# Fitting an antibody to a winged helix-turn-helix regulator

Charged side chains are content in water, so a binder that covers them must offer something in return. That is the problem on this winged helix-turn-helix transcriptional regulator from Cetobacterium, where lysines and an arginine share a surface with acidic residues and small nonpolar patches. All structures and effects here are computed, by comparing predicted interfaces, and none is measured.

The target, possibly one domain of the protein: MIEVRYPFEMTFKIFKRKWSVLIIWELNQKKMRLSELGRILEGCNEKVLIETLDSLIEYDIVKKRCNNGYPKYVEYSLTTLGKMIVPILKEADDFGKKYIENLVSDL

The starting antibody Fv: VH: EVQLVESGGGLVQPGGSLRLSCAASGFTVSDYGIHWVRQAPGKGLEWVGAISPRSGIINYADSVKGRFTISADTSKNTAYLQMNSLRAEDTAVYYCARNGGDDDDDWFAYWGQGTLVTVSS VL: DIQMTQSPSSLSASVGDRVTITCRASQVILFQLAWYQQKPGKAPKLLIYAAILLESGVPSRFSGSGSGTDFTLTISSLQPEDFATYYCQQSRSSTWTFGQGTKVEIK

This is the structural model for those sequences.
């Protein structure tokens, strides 16, 4: 059982890893293989990428699908719950834009 | 309007073959997951297999793997279930189903009406 | 394969009753569970997805709860059109499975 004082704390636990939000953002565009995510997420080494994906899978935000035959194909996508995060991220992005505009306006 | 129409059911002898069709309208078949689900008379639902959207990755239930083949023809907007080496326990109504509003959804929001396959001597 | 076990196999109830149906997965499936309603001679109808989310057009008397391995479908006030068979379905693994069904009959 997960114990939090406020439900939004759970949301922040899901976002805790450095690359989690960016992975969710990119997977909203399309489902991807590991190599595609690695190319898009510059600076994220493969070990960190896998660990972050595994965390998101444990929270049921990302799902991993593979065929049950050969050749073996693996791809990642957002779950239904993961897609519910996307509007939250769009609002956070909008706030970030406004914050940046105010910071730059002093120049 | 999203619609799925199964056809090709009928009576076939054990060891025989049959091909079912799932004609789609209102969406492009390659953009969504197409699933086959069957229901033996008086019994519950059993997932048979699926072809994944865009990637075309195919998965089968263990009970049919090696005997059944799923495919799709985008020019005809139709998915197929080729059933070989049929057994009496394959007797069922066969449904095709599409996932919901997103191509990655794992739930069957749209169903056809079903086509009956009877495997008997 | 992940086995899905529904309880009870059947129940009798009156219009206005609160009805609960349970579904247990043999492995952890998180929120990767759906509920369907099926009437004789008809295709199944999606009611609940992601364990807890109500499908569009489904009456609010239907609700889903649970996560992990133990799930419940609740009908808060049974209506005449609700007499049907109900199935749960998991999508956690690469091979999907249904519960055996629960028949809800008029008392």
């Amino acid at each position: 059982m997960i114990e939090v004082r406020y439900p939004f704390e759970m949301t922040f636990k899901i976002f805790k890893r450095k690359w989690s939000v960016l992975i969710i953002w990119e997977l909203n565009q399309k489902k991807m293989r590991l190599s595609e995510l690695g190319r898009i997420l510059e600076g994220c080494n493969e070990k960190v990428l896998i660990e972050t994906l595994d965390s998101l899978i444990e929270y049921d935000i990302v799902k991993k699908r593979c065929n049950n035959g050969y050749p073996k194909y693996v791809e990642y996508s957002l779950t239904t719950l993961g897609k519910m995060i996307v509007p939250i991220l769009k609002e956070a992005d909008d706030f970030g834009k406004k914050y940046i505009e105010n910071l730059v306006s002093d120049l | 309007e999203v619609q799925l129409v199964e056809s090709g059911g009928g009576l076939v002898q054990p060891g025989g073959s049959l091909r079912l069709s799932c004609a789609a309208s209102g969406f492009t078949v390659s953009d969504y997951g197409i699933h086959w689900v069957r229901q033996a008379p008086g019994k519950g639902l059993e997932w048979v297999g699926a072809i994944s959207p865009r990637s075309g990755i195919i998965n089968y239930a263990d009970s049919v793997k090696g005997r059944f083949t799923i495919s799709a023809d985008t020019s005809k907007n139709t998915a197929y279930l080729q059933m070989n080496s049929l057994r009496a326990e394959d007797t069922a109504v066969y449904y095709c189903a599409r996932n919901g509003g997103d191509d990655d959804d794992d739930w069957f929001a749209y169903w056809g009406q079903g086509t009956l396959v009877t495997v008997s001597s | 394969d992940i086995q899905m076990t529904q309880s009870p196999s059947s129940l009798s109830a009156s219009v206005g009753d609160r009805v609960t149906i349970t579904c247990r997965a043999s492995q952890v499936i998180l929120f990767q569970l759906a509920w369907y309603q099926q009437k004789p001679g008809k295709a199944p109808k999606l009611l609940i997805y992601a364990a807890i989310l109500l499908e569009s057009g489904v009456p609010s008397r239907f609700s889903g709860s649970g996560s992990g391995t133990d799930f419940t479908l609740t009908i808060s006030s049974l209506q005449p059109e609700d007499f049907a068979t109900y199935y749960c379905q998991q999508s956690r693994s690469s091979t999907w499975t249904f519960g055996q069904g629960t028949k809800v009959e008029i008392k």

Numbering runs sequentially along each chain. Antibody residues are marked VH or VL, and each mutant is built on the running best and compared with it.

## VH Ser55 to Thr, Asp102 to Asn; VL Phe31 to Val, Gln32 to Tyr

What happens when several contacts change together? VH Ser55 hydrogen-bonds to target Glu75, and VH Asp102 forms a salt bridge with target Lys83. VL Phe31 and Gln32 bond to target Asp60, with the ring also against target Leu81.

Computed binding goes down sharply. No reliable pose emerges, and the blame cannot be divided.

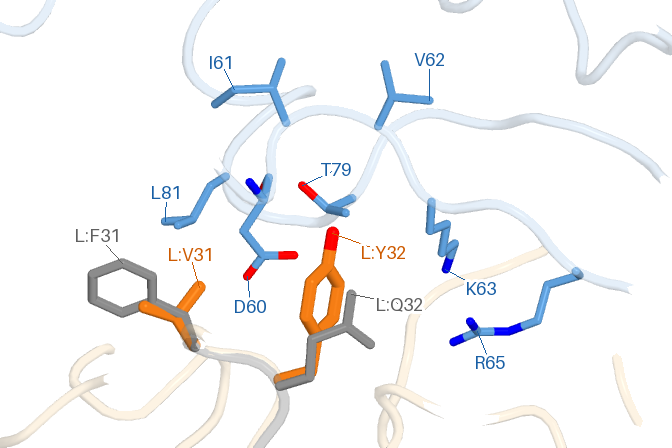
VL Gln32 to Tyr and Phe31 to Val, overlaid on the earlier pose near target Asp60 and Leu81, with old side chains gray, new ones orange and target residues blue. Only one of the repeated predictions is pictured each time, with dashes for its possible hydrogen bonds; the text follows the consensus of the predictions, so the two can differ.

## VL Ser94 to Glu

Does a longer, acidic side chain suit CDR-L3, where VL Ser94 grazes target Cys66 and Asn68?

The mutant ranks about the same. The glutamate rests against target Cys66 but finds no charged partner, so the starting design stays.

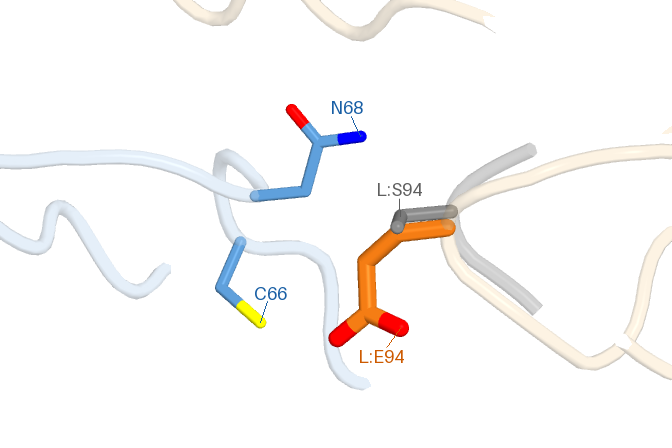
VL Ser94 to Glu beside target Cys66 and Asn68.

## VL Arg92 to Tyr

VL Arg92 only brushes target Ile57, Asp60 and Arg65. What does a ring do there?

Computed binding holds level, and the tyrosine is not kept. Its backbone bonds to target Arg65 while VH Asp102 loses its salt bridge, perhaps an even trade.

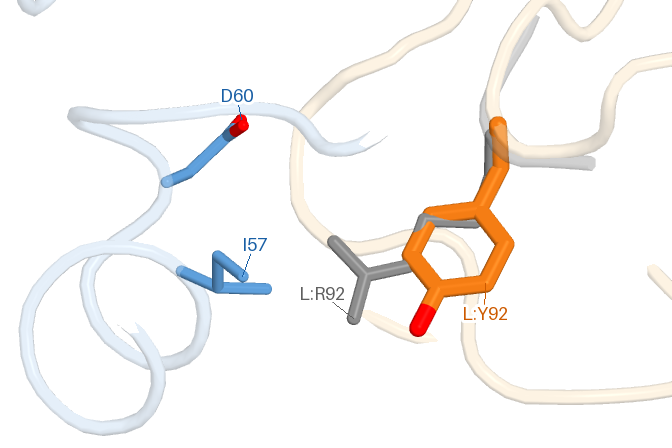
VL Arg92 to Tyr near target Ile57 and Asp60.

## VH Ile57 to Tyr, Asp104 to Trp; VL Phe31 to Leu, Leu53 to Tyr

How does the site take redistributed aromatic bulk? VH Ile57 lies against target Asn67 and Tyr73, and VH Asp104 against target Ser77. VL Phe31 covers target Asp60 and Leu81, while VL Leu53 skims target Thr80 and Met84.

The set is computed to be strongly unfavorable, with no dependable pose. Crowding or the lost phenylalanine could be responsible.

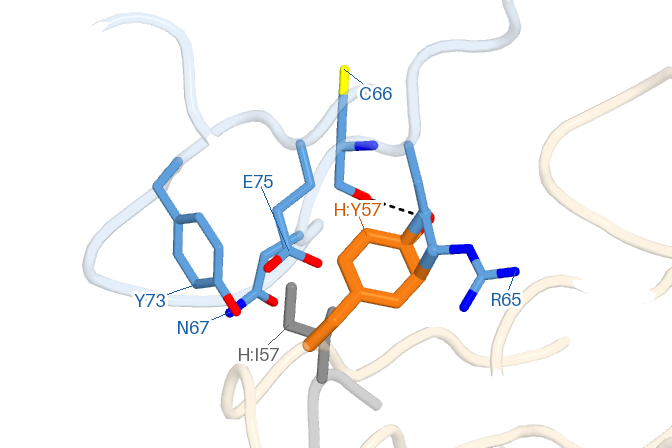
VH Ile57 to Tyr among target Arg65, Asn67, Tyr73 and Glu75.

## VL Ser91 to Gly

VL Ser91 bonds to target Arg65 through its backbone. Does its side chain matter?

The mutant ranks worse, and its pose is uncertain. Glycine could make the same bond, so added flexibility in CDR-L3 is a plausible cause.

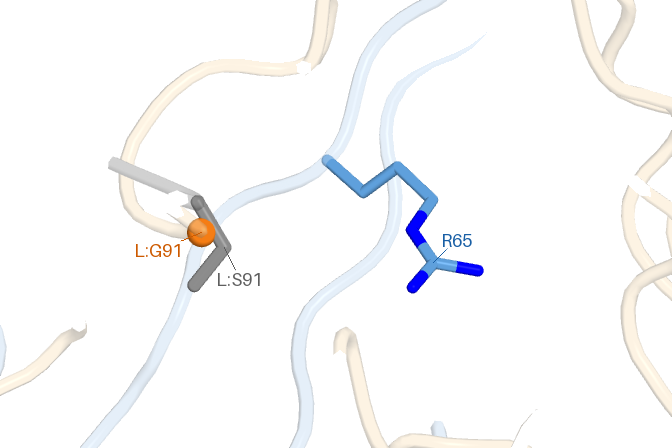
VL Ser91 to Gly next to target Arg65.

## VL Phe31 to Lys

VL Phe31, in CDR-L1, sits against target Asp60 and Leu81 and bonds to the aspartate through its backbone. Is a positive charge a better match?

Lysine is predicted to diminish binding greatly, leaving no trustworthy pose. The ring's broad nonpolar face probably matters more than a possible charge pair, which also fits the earlier mutants carrying valine or leucine here.

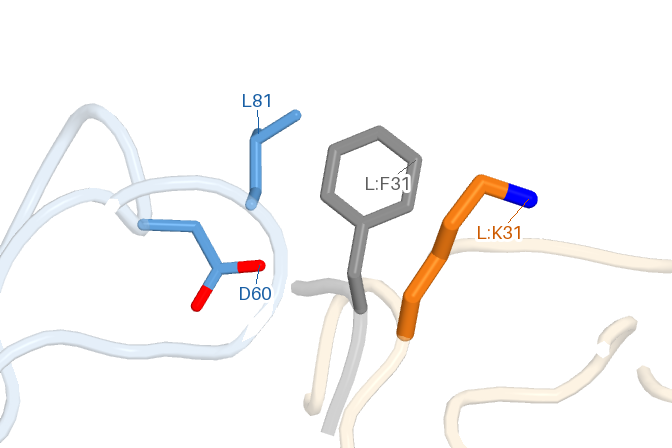
VL Phe31 to Lys with target Asp60 and Leu81.

## VL Ile52 to Phe

VL Ile52, in CDR-L2, has no lasting target contact. What changes with phenylalanine?

Computed binding goes up, making this the running best. The ring reaches Leu81 on a target helix, and covering that nonpolar surface apparently outweighs losing the VH Asp102 salt bridge.

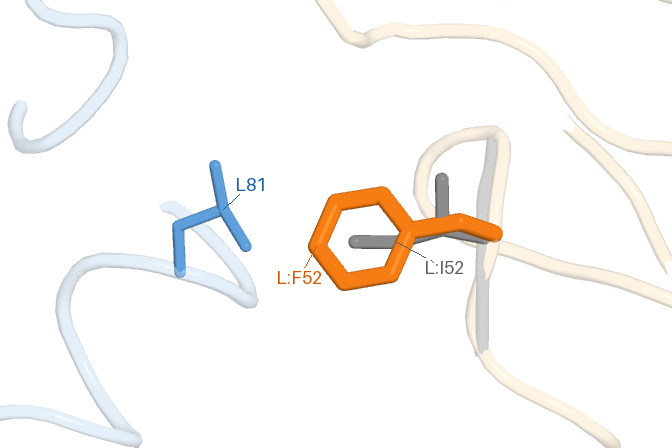
VL Ile52 to Phe beside target Leu81.

## VH Ser52 to Ile, Ile57 to Leu, Trp107 to Ser; VL Leu53 to Phe

Can the nonpolar contacts be rearranged? VH Ser52 makes no consistent contact, VH Ile57 meets target Asn67, Tyr73 and Glu75, and VH Trp107 hydrogen-bonds to target Thr80. VL Leu53 lightly touches target Thr80 and Met84.

The combination is computed to be unfavorable. VH Leu57 still packs and VL Phe53 settles onto target Thr80 and Met84, but VH Ile52 and Ser107 engage nothing. VL Phe52 also leaves target Leu81 and VL Gln32 loses its bond to target Asp60, so the losses may exceed the gains.

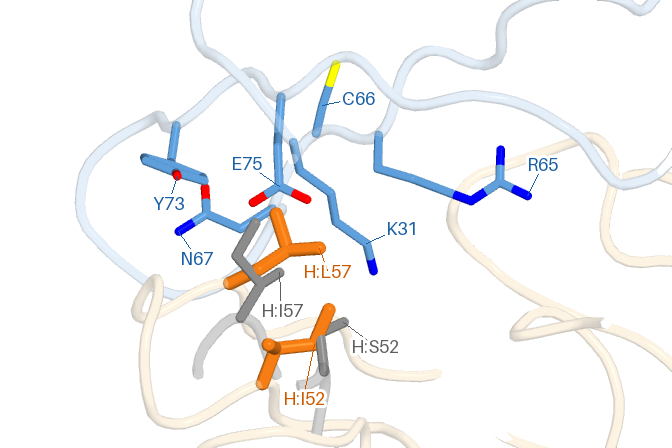
VH Ile57 to Leu and Ser52 to Ile, with target Lys31, Arg65, Asn67 and Tyr73.

## VH Ser55 to Glu, Ile57 to Thr, Asp104 to Ile

What if an acid moves from CDR-H3 to CDR-H2? VH Ser55 bonds to target Glu75, VH Ile57 packs beside it, and VH Asp104 now pairs with target Lys63.

The mutant ranks far worse and cannot be placed with confidence. Repulsion between the new glutamate and target Glu75 is one suspect, though no substitution is isolated.

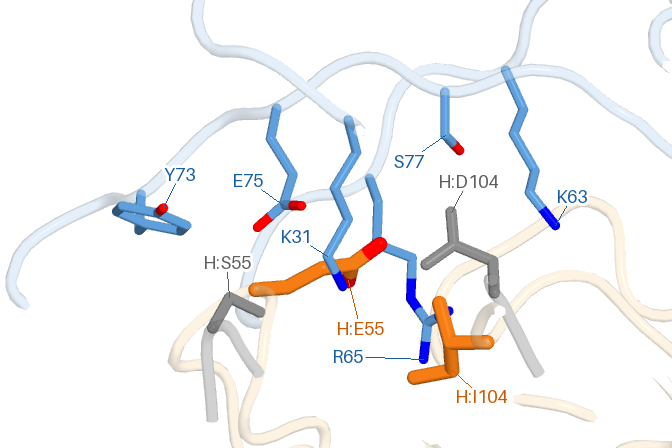
VH Ser55 to Glu and Asp104 to Ile, overlaid on the earlier pose near target Lys63, Arg65 and Glu75.

## VH Pro53 to Thr, Asp104 to Thr; VL Arg92 to His, Ser94 to Glu

How does a reshuffle of polar groups fare? The VH Pro53 backbone bonds to target Lys31, and VH Asp104 pairs with target Lys63. VL Arg92 grazes target Ile57, and VL Ser94 now bonds to the target Cys66 backbone.

Together they are predicted to boost binding, and all four enter the running best. VH Thr104 lies against target Ser77 and hydrogen-bonds to target Lys83 and, through its backbone, Arg65. VH Thr53 loses contact, VL His92 brushes target Lys63, and VL Glu94 leans on target Cys66.

VH Asp103 gains a salt bridge to target Lys31, and VH Asp102 and Asp105 to target Lys83, although the latter aspartate leaves target Arg65. Better placement of this acidic loop may explain the gain, but no single substitution can claim it.

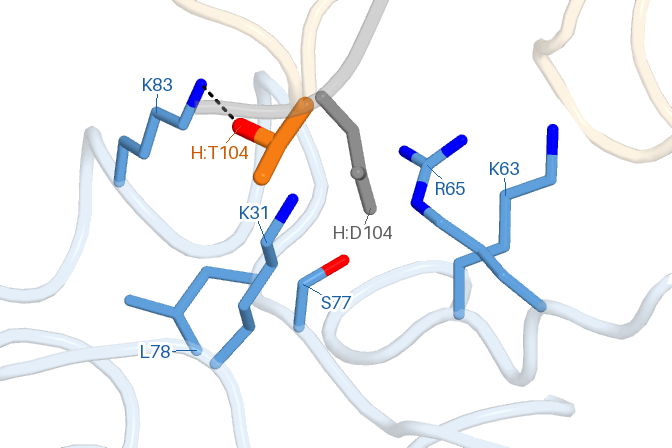
VH Asp104 to Thr among target Lys31, Arg65, Ser77 and Lys83.

## VH Arg54 to Gly

VH Arg54 has no regular partner on the target. What does removing its side chain do?

The substitution is computed to be favorable and is kept. Glycine just brushes target Lys31, and VH Trp107 now packs against target Thr80. Removing a positive charge near a basic surface may help, as may a freer backbone.

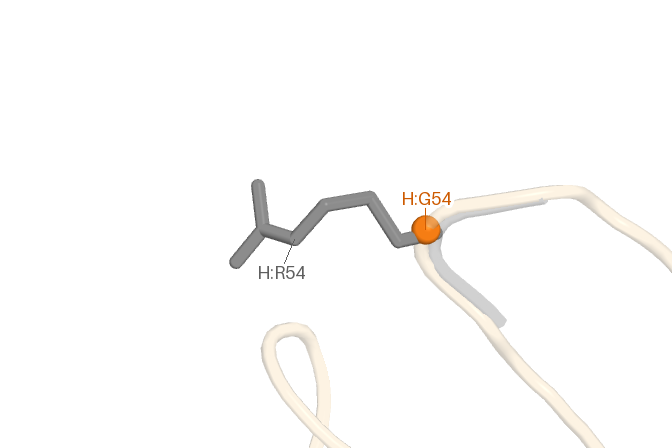
The site of VH Arg54 to Gly.

## VL Ile29 to Val

Does trimming VL Ile29, which makes no stable target contact, have any effect?

Computed binding is essentially unchanged. Valine also stays clear of the target, and the running best stands.

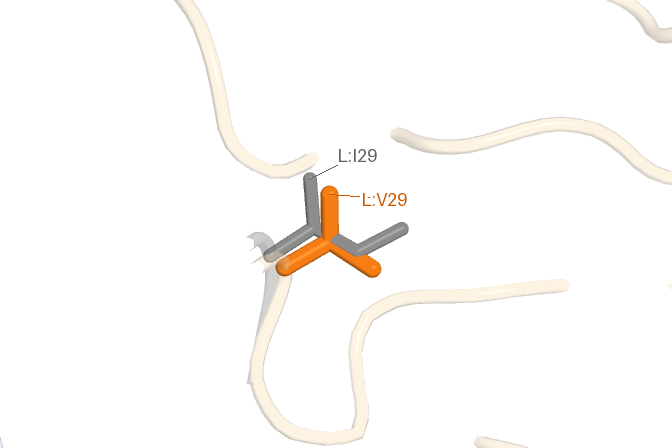
The site of VL Ile29 to Val.

## VH Gly56 to Ala, Phe108 to Leu; VL Ile29 to Val

None of these three residues steadily touches the target. Can they influence the interface?

The mutant ranks better, and all three are carried forward. VH Ala56 grazes target Tyr73 while the others remain out of contact, which explains little. Since the valine alone made no difference, the VH substitutions are likelier contributors, perhaps through loop shape.

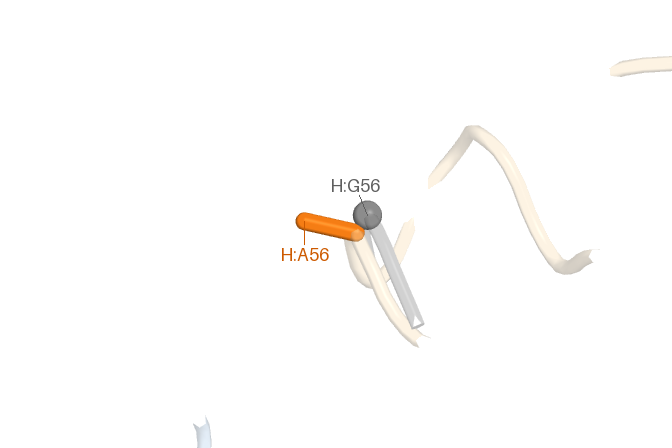
The site of VH Gly56 to Ala.

## VH Ser52 to Leu, Thr104 to Arg, Asp106 to Tyr

What do larger side chains bring? VH Ser52 skims target Lys31, VH Thr104 nestles among target Lys31, Arg65, Ser77 and Lys83, and VH Asp106 bridges target Lys63 and Arg65.

Computed binding goes down steeply, with no convincing pose. Adding a positive charge and removing a negative one probably both conflict with this basic patch.

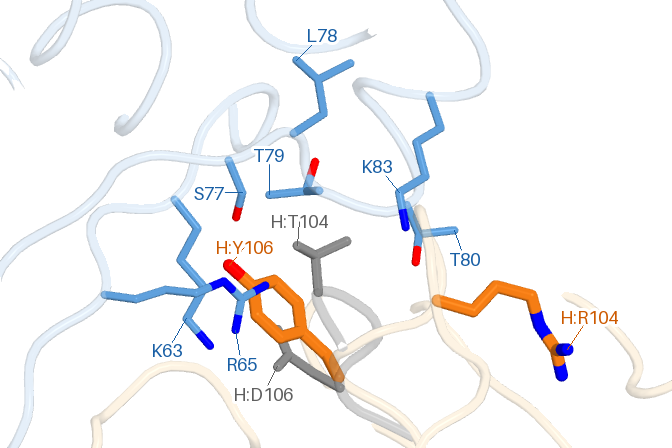
VH Thr104 to Arg and Asp106 to Tyr, overlaid on the earlier pose near target Lys63, Arg65 and Lys83.

## VH Asp103 to Gly

How much depends on the salt bridge between VH Asp103 and target Lys31?

The mutant ranks about level and is not adopted. The glycine backbone bonds to target Thr80 and VH Asp105 takes over target Lys31, while VH Thr104 loses several contacts. The loop seems able to compensate by rearranging.

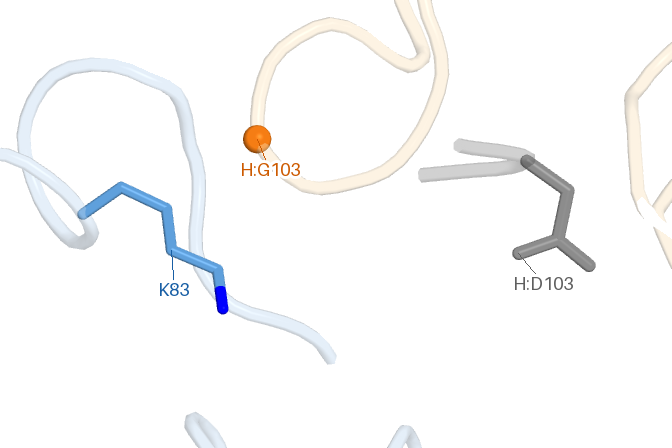
VH Asp103 to Gly near target Lys83, with the old binder overlaid on the new pose.

## VH Ile58 to Val, Asp102 to Asn, Trp107 to Phe; VL Thr95 to Ala

Are conservative swaps interchangeable here? VH Asp102 pairs with target Lys83, and VH Trp107 both bonds to and packs against target Thr80. VH Ile58 and VL Thr95 lightly touch the target loop at Asn68.

The set is predicted to diminish binding. VH Phe107 only grazes target Thr80, the other three lose contact, and VH Asn59 and Tyr60 loosen from the target loop. New bonds from VH Thr53 and Asp106 apparently do not compensate.

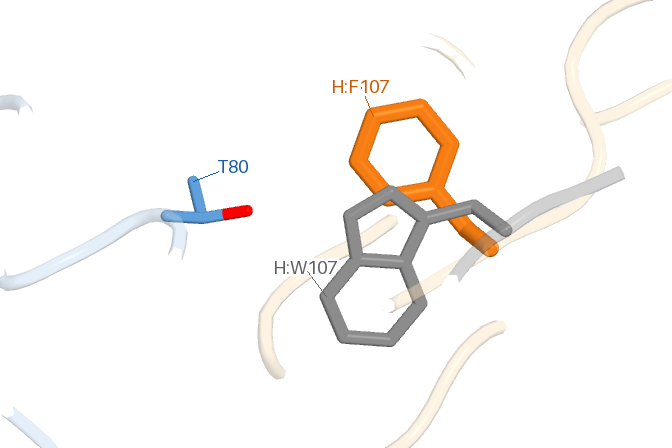
VH Trp107 to Phe beside target Thr80.

## VH Ile57 to Ser

VH Ile57 now fits against target Arg65, Cys66, Asn67, Tyr73 and Glu75. Would a hydroxyl suit these mostly polar neighbors?

Serine is computed to be highly unfavorable. It only skims target Cys66 and Asn67, and nearby VH Asn59 loses its bonds to the target backbone. Isoleucine's shape probably braces this region, consistent with tyrosine, leucine and threonine all appearing in lower-ranked mutants.

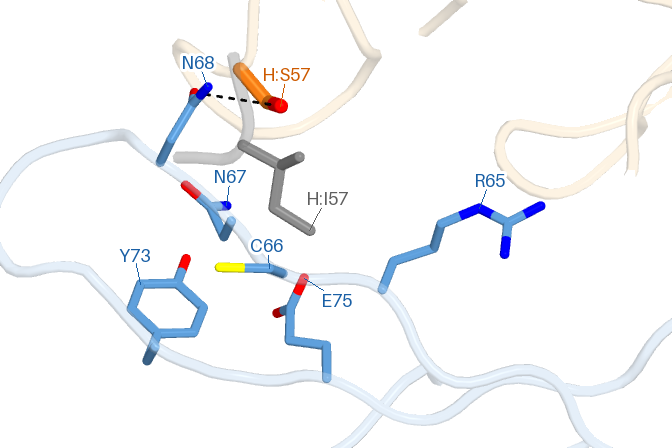
VH Ile57 to Ser among target Arg65, Cys66, Asn67, Tyr73 and Glu75.

## VH Thr104 to Asp; VL Leu30 to Thr, His92 to Arg, Glu94 to Asp

What happens when two starting residues return alongside two new ones? VH Thr104 contacts target Lys31, Arg65, Ser77 and Lys83. VL Leu30 rests on target Asp60, VL His92 brushes target Lys63, and VL Glu94 lies against target Cys66.

The mutant ranks worse. VH Asp104 bridges target Lys31 and Arg65, VL Thr30 keeps its contact, and VL Arg92 and Asp94 bond to the target backbone. However, position 104 of VH leaves target Ser77 and Lys83, and VH Trp107 stops packing on target Thr80. The new polar contacts may not repay that loss of fit.

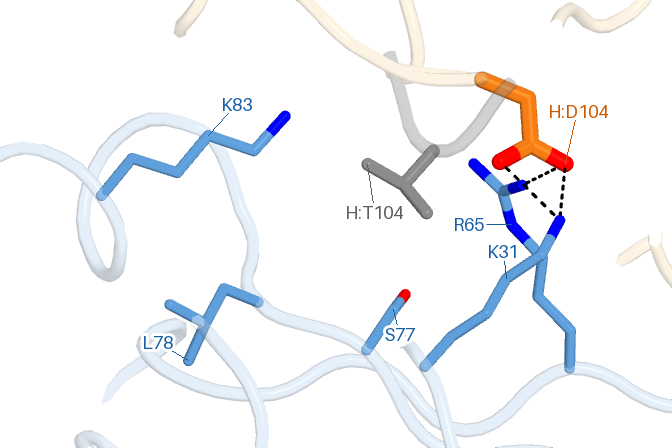
VH Thr104 to Asp among target Lys31, Arg65, Ser77 and Lys83.

## What this target wants

The overall best is the mutant that added VH Ala56, VH Leu108 and VL Val29. It also carries VH Thr53, Gly54 and Thr104, and VL Phe52, His92 and Glu94. It ranks far better than the start, with a confidently predicted interface.

Its sequence: VH: EVQLVESGGGLVQPGGSLRLSCAASGFTVSDYGIHWVRQAPGKGLEWVGAISTGSAIINYADSVKGRFTISADTSKNTAYLQMNSLRAEDTAVYYCARNGGDDTDDWLAYWGQGTLVTVSS VL: DIQMTQSPSSLSASVGDRVTITCRASQVVLFQLAWYQQKPGKAPKLLIYAAFLLESGVPSRFSGSGSGTDFTLTISSLQPEDFATYYCQQSHSETWTFGQGTKVEIK

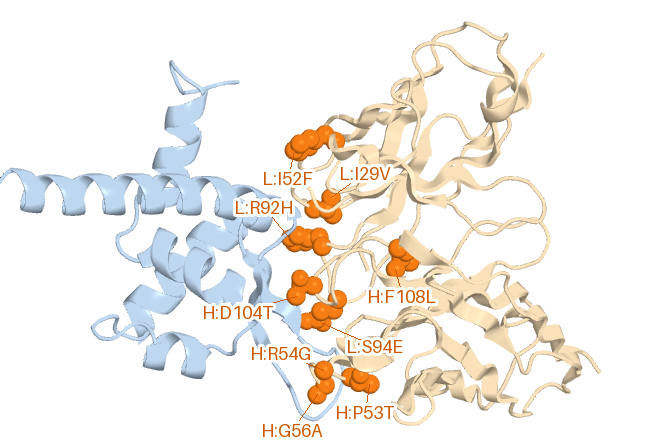
The final complex, with the target pale blue, the binder pale orange and side chains that differ from the start as orange spheres.

The predictions favor an acidic CDR-H3 facing target Lys31, Lys63, Arg65 and Lys83. VH Asp102, Asp105 and Asp106 supply salt bridges around a small, neutral Thr104, while Asp103 appears replaceable.

They also favor well-fitted nonpolar side chains. The clearest cases are VH Ile57 against target Asn67 and Tyr73, and phenylalanines at VL 31 and 52 against target Leu81. VH Trp107 on target Thr80 looks useful, though it was never changed alone. Hydrogen bonds complete the interface, from VH Ser55 to target Glu75, VH Asn59 to the target loop backbone, and VL Gln32 to target Asp60.

The predictions argue against serine at VH 57, lysine at VL 31 and glycine at VL 91. Less directly, they discourage positive charge or bulk near the basic patch, and trading close packing for extra salt bridges.